The target, a RelE family toxin from a type II toxin-antitoxin system of Hyphomicrobiales: MIEHLRTLADGCERPGTFLLVRLIAICYISPMKEIAFSKDALRVLRRMPRNVAELIRSKIDQYARDPDSLANNVTAIKSEPGYARLRVNDWRIVFSDDGVVIAIVRIAPRGSAYD

The starting design, a minibinder of 94 residues: QLLPNFVFYRRGGMRVFDDGDELSVSVRFPPEIAELLARFDWTRAEIAESLGLPPDAVRDPRLDPDDGLRFRVSPADFARLRALIRRAVAELRQ

Backbone model:
């Protein structure tokens, strides 16, 4: 890959289809899934007490490392294929997991539409 | 579908912000790679093709050694890009 990039930088060839996709994949490859937060989820985390937010983040990290360890706290969302919720005390974390990225879409209190 | 309102990635530096009609995407590469990419005089169409997207899907692209790759894209085209990246990662892990 780096030798191919040097050839492009020297002006010998033009970039091909998917070059940047391949570079992004190579640079992002990891034994642990990436975790992404929506703008709304981050806003909710910032407004809660720090110790509660840290617990939620630690459970999300635990799920990313070992989903089976939290299987009893995860339920698929029937109305939203590909999405699930993770229960953490009085909070529900709505997320998707495509095997590469865990996307945290919403963080909502118990008794919300996501209970 | 409605996932990328904004996104913070811990590794590799890909970030996504939802600014209404489109998504702003920022990708930071390791310095060695960023310097090589910045030497190449990228056209907008080449950036789109290298991302596996139609030529007109990528808006306001910039590629700098310090700021990395930045562009705007529709949510639908970002979902396609994310799927392509996911596939590429899976292939590398095999």
């Amino acid at each position: 890959m780096i030798e191919h990039l040097r050839t492009l930088a020297d002006g010998c060839e033009r970039p091909g289809t998917f070059l940047l996709v391949r570079l992004i994949a190579i640079c992002y490859i990891s034994p642990m899934k990436e975790i992404a937060f929506s703008k709304d989820a981050l806003r909710v985390l910032r407004r809660m007490p720090r110790n509660v937010a840290e617990l939620i983040r630690s459970k999300i990290d635990q799920y990313a490392r070992d989903p089976d360890s939290l299987a009893n706290n995860v339920t698929a969302i029937k109305s939203e294929p590909g999405y699930a919720r993770l229960r953490v005390n009085d909070w529900r974390i709505v997320f998707s997991d495509d095997g590469v990225v865990i996307a945290i879409v919403r963080i909502a209190p118990r008794g919300s539409a996501y209970d | 579908q409605l996932l990328p309102n904004f996104v913070f990635y811990r590794r590799g530096g890909m970030r996504v912000f939802d600014d209404g009609d489109e998504l702003s995407v920022s990708v930071r590469f390791p310095p060695e790679i960023a310097e090589l990419l910045a030497r190449f005089d990228w056209t907008r169409a080449e950036i789109a093709e290298s991302l596996g997207l139609p030529p007109d899907a990528v808006r306001d692209p910039r590629l700098d050694p310090d700021d990395g790759l930045r562009f705007r894209v529709s949510p639908a085209d970002f979902a396609r890009l994310r799927a392509l990246i996911r596939r590429a990662v899976a292939e590398l892990r095999q």

The site had two parts. A largely hydrophobic helical stretch of the target, including Leu5, Leu20, Leu23 and Ile24, met the binder's three helices, while the target strand from Glu34 to Ser38 lay near the binder's first strand. Every structure and binding verdict here came from prediction, and none was measured. Each mutant was built on and compared with the best design so far, which I call the reference.

L3I changed a binder loop leucine that rested against target Tyr83. The prediction placed it level with the reference. Ile3 found no lasting partner, suggesting that the tyrosine contact contributed little, and the starting design stayed in place.

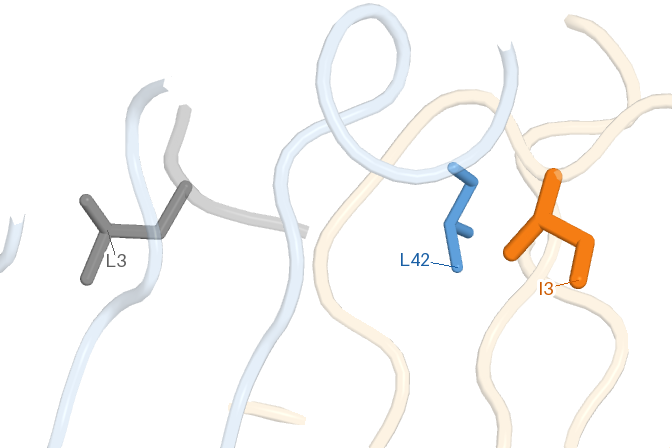
L3I near target Leu42, with the old binder overlaid on the new pose, the old side chain gray, the new one orange and target residues blue. Here and below, any dashes link polar atoms that lie close in one sampled model; the description keeps to bonds found in a majority of the models.

F6Q replaced a binder loop phenylalanine that touched target Ser38 and Lys39 and shared a backbone hydrogen bond with Ser38. Modelled with the target, this mutant seemed no different as a binder. Gln6 held no consistent contact, so the loop was probably contributing little in this design.

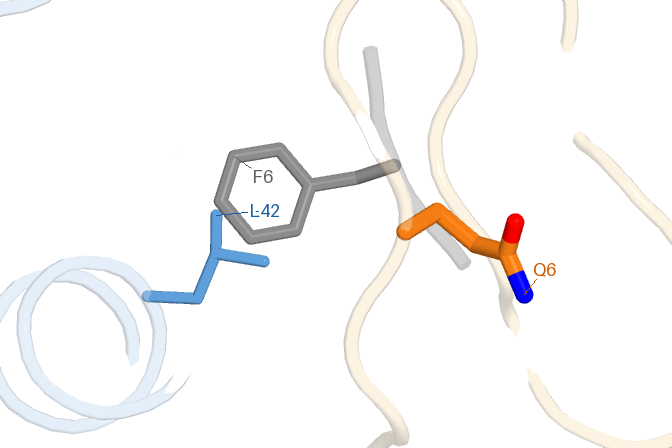
F6Q near target Leu42, with the old binder overlaid on the new pose.

L3V and F6R together altered the binder residues that met target Tyr83, Ser38 and Lys39. Predicted engagement was comparable to the reference, and neither mutation was kept. Both new residues only grazed the target. Binder Arg82 gained a salt bridge to target Glu34, with no evident net benefit.

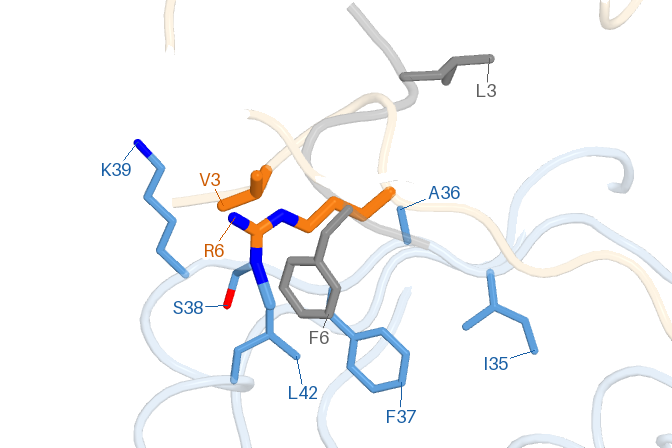
L3V and F6R, overlaid with the old binder, beside target Ile35 through Lys39 and Leu42.

F8E and I47M changed two loosely engaged binder residues: Phe8 in the first strand brushed target Ile35, Ala36 and Phe37, and Ile47 in the second helix brushed target Leu20. As I read the prediction, the pair was a gain for binding, and it became the reference. Glu8 made a backbone hydrogen bond with target Phe37, lay against Phe37 and Leu42, and formed a salt bridge with target Arg57. Met47 still hardly reached Leu20. Strand pairing backed by complementary charge seemed the likelier explanation, though this mutant could not separate the two mutations.

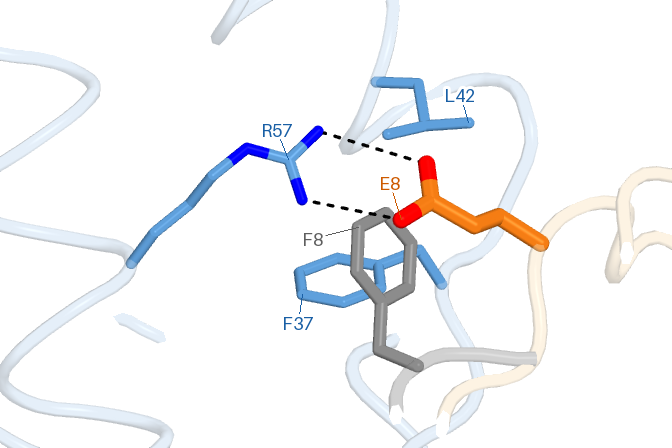
F8E, overlaid with the old binder, beside target Phe37, Leu42 and Arg57.

E8D shortened the binder glutamate that engaged target Phe37, Leu42 and Arg57. Modelling placed it below the reference. Asp8 lost all of those interactions and only skimmed target Ile35. Negative charge alone was apparently insufficient, perhaps because aspartate has less reach and is less comfortable in a strand.

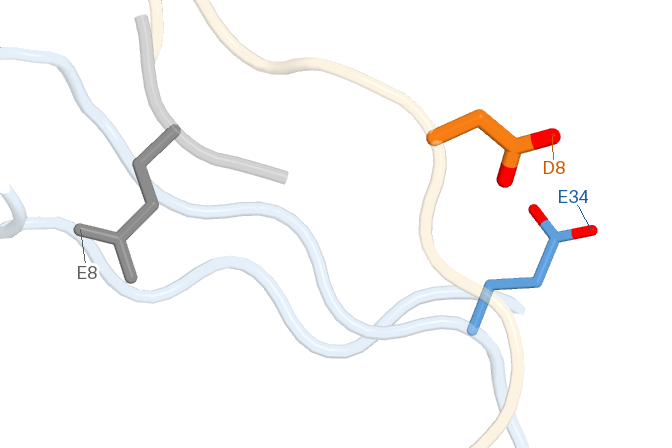
E8D, overlaid with the old binder, near target Glu34.

E8V exchanged the same glutamate, the partner of target Arg57, for an uncharged residue common in strands. The modelled mutant seemed a weaker binder. Val8 made only glancing contact with target Ala36, without the salt bridge or backbone bond. Together, the two substitutions suggested that both length and charge mattered, and Glu8 stayed.

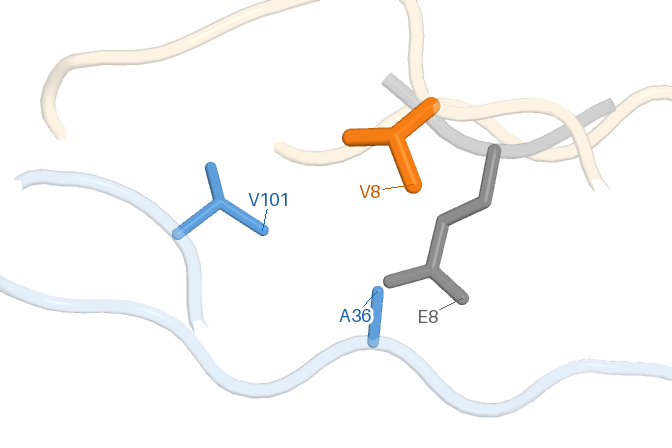
E8V, overlaid with the old binder, near target Ala36 and Val101.

E46N replaced a glutamate in the binder's second helix that formed a salt bridge with target Arg14. Predicted engagement fell relative to the reference. Asn46 sat against target Pro15, but the shorter, neutral side chain could not preserve the charge pair, which probably explained the loss.

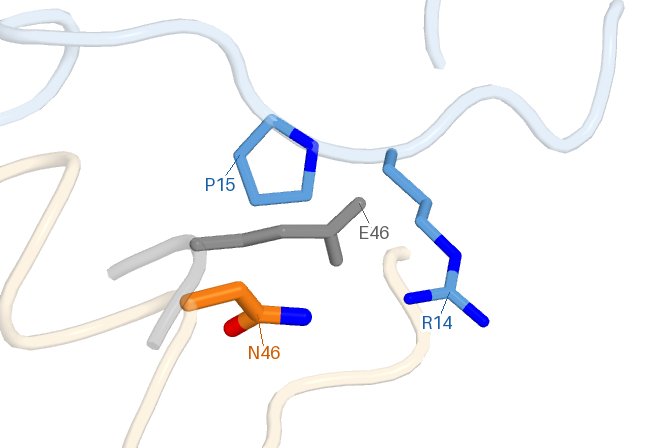
E46N with target Arg14 and Pro15.

R11I changed an arginine in the binder's first strand that made only fleeting contact with target Tyr28, Ser30, Met32 and Glu34. To my eye, this was a predicted gain for binding, and it became the reference. Ile11 settled against Glu34, and an unfavorable approach between binder Arg10 and target Arg57 disappeared. Isoleucine branches at its beta carbon, a shape that favors strands, so it may have steadied this segment.

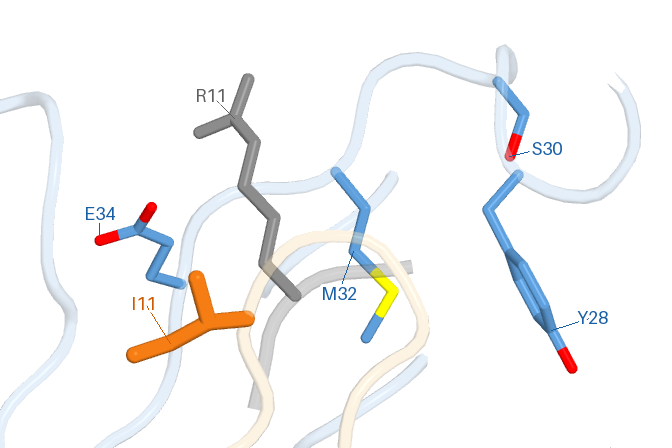
R11I with target Tyr28, Ser30, Met32 and Glu34.

I11L swapped that binder isoleucine, which leaned on target Glu34, for its isomer. The prediction put it far below the reference. Leu11 still touched Glu34, so the contacts did not explain the drop. A need for beta branching would fit, since both arginine and leucine lack it.

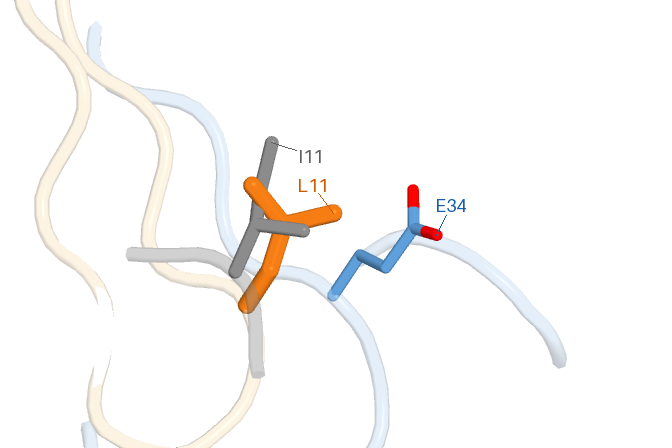
I11L with target Glu34.

V89I enlarged a valine in the binder's third helix that lay against target Ala25 and Ile29. In the modelled complex, it seemed to bind about as well as the reference. Ile89 kept the same partners, so the extra carbon apparently fitted without adding anything. Val89 stayed.

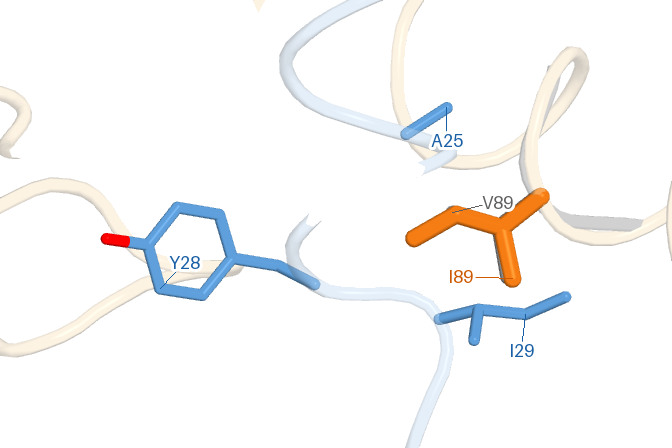
V89I with target Ala25, Tyr28 and Ile29.

R28Q altered a binder loop residue whose backbone hydrogen-bonded to target Tyr28. Computed engagement was comparable to the reference, which kept its arginine. Gln28 made the same bond, as seemed reasonable for an interaction that did not use the binder's side chain.

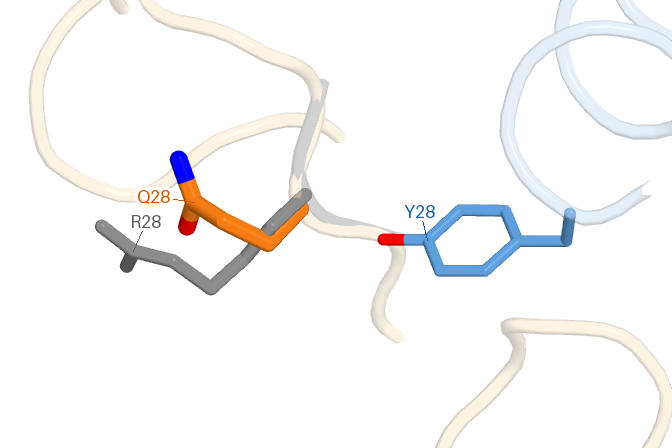
R28Q with target Tyr28.

F6W enlarged binder Phe6, which by now nestled against target Ala36, Phe37, Ser38 and Ala103. I read the prediction as a large loss for binding. Trp6 retained those neighbors and also reached target Ile104 and Val105, so the contacts offered no clear cause. The bulkier ring may have fitted awkwardly even while touching more of the target.

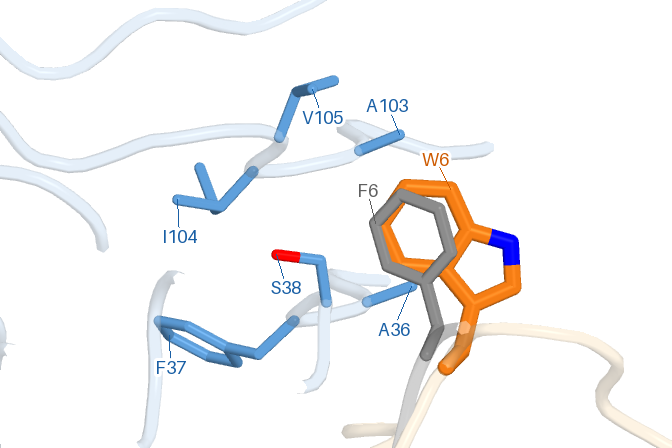
F6W with target Ala36 through Ser38 and Ala103 through Val105.

R10Y replaced an arginine in the binder's first strand that shared a backbone hydrogen bond with target Ile35 and a salt bridge with target Asp61. Modelling placed it above the reference, and it was carried forward. Tyr10 kept the backbone bond, lay against target Phe37 and hydrogen-bonded to target Arg57, while binder Arg15 no longer crowded that positive charge. Aromatic packing and a friendlier setting for Arg57 probably outweighed the lost salt bridge.

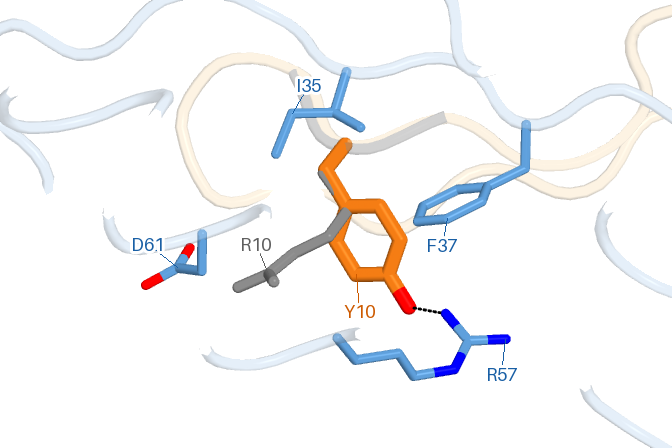
R10Y with target Ile35, Phe37, Arg57 and Asp61.

F6Y and S50D came together. Binder Phe6 touched target Ala36 through Ser38 and Ala103, while Ser50, in the binder's second helix, hydrogen-bonded to the target backbone at Gly16 and Phe18 through Val21. The modelled mutant seemed no different as a binder and was not kept. Tyr6 preserved the ring's contacts. Asp50 gained a salt bridge to target Arg14 but lost the bonds to Gly16 and Phe18. That may have been an even trade, although the two mutations could also have offset each other.

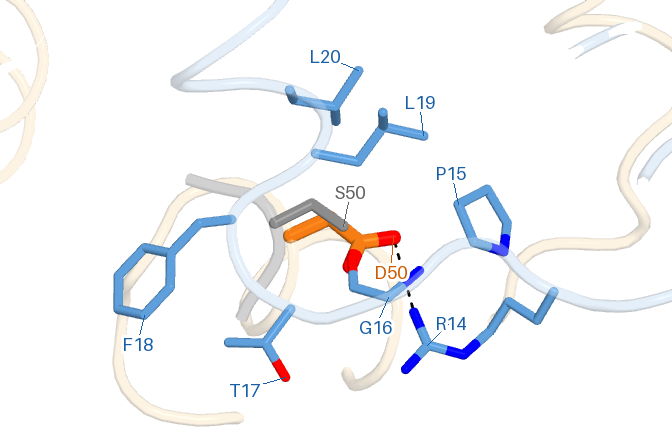
S50D with target Arg14 through Leu20.

E49R reversed the charge of a residue in the binder's second helix that touched and hydrogen-bonded to target Thr17 and shared a backbone bond with target Phe18. Predicted engagement was about that of the reference, so Glu49 stayed. Arg49 lost the hydrogen bond to Thr17 but kept the other contacts, suggesting that charge mattered little here.

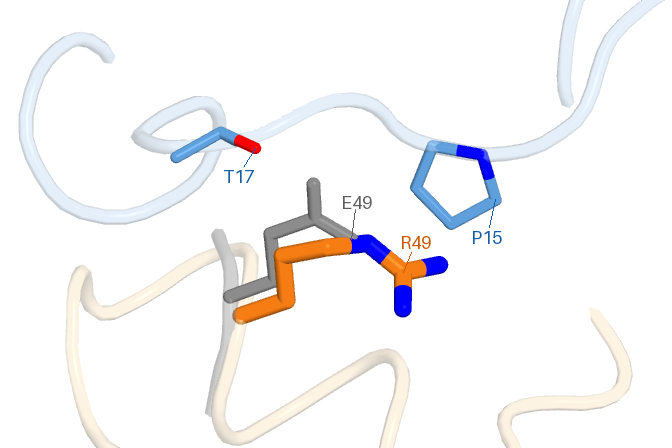
E49R with target Pro15 and Thr17.

L81Y changed a leucine in the binder's third helix that scarcely reached target Val21. The way I saw it, this was a predicted loss for binding. Tyr81 made fuller contact with Val21, which did not account for the result. Its larger, more polar ring may have disturbed the binder's own packing.

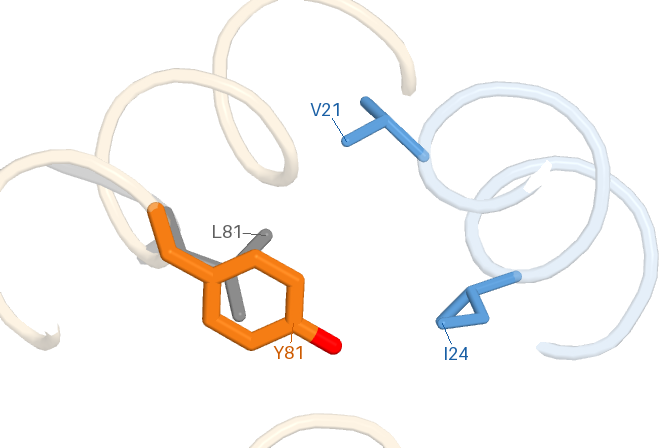
L81Y with target Val21 and Ile24.

The best design overall carried F8E, R10Y, R11I and I47M. It was predicted to bind far better than the start, and its interface was modelled with confidence.

Its sequence: QLLPNFVEYYIGGMRVFDDGDELSVSVRFPPEIAELLARFDWTRAEMAESLGLPPDAVRDPRLDPDDGLRFRVSPADFARLRALIRRAVAELRQ

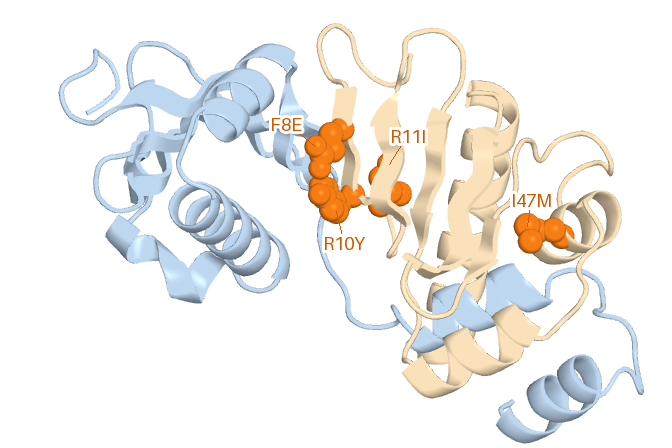
The whole final complex, with the target pale blue, the binder pale orange and the side chains changed by F8E, R10Y, R11I and I47M as orange spheres.

The predictions favored a binder that paired its first strand with the target backbone at Ile35 and Phe37 and supported that pairing with suitable side chains. That meant a long acidic residue at binder position 8 to reach target Arg57, a tyrosine at 10 to meet both Phe37 and Arg57, and a beta-branched isoleucine at 11 beside target Glu34. Phenylalanine suited binder position 6, where tyrosine also appeared tolerable. Met47 was never tested alone.

On the target's helical stretch, the favored models kept a hydrophobic cover that included binder Phe29, Ile33, Leu36, Leu37, Phe40, Trp42, Leu84, Ile85, Val89 and Leu92, though most of these were never varied. They also kept binder Glu46 opposite target Arg14, and binder Ser50 bonded to the backbone at the start of a target helix. Binder positions 3, 28, 49 and 89 tolerated the substitutions tried. The predictions argued against shortening or neutralizing Glu8, removing the acid at 46, and placing leucine at 11, tryptophan at 6 or tyrosine at 81.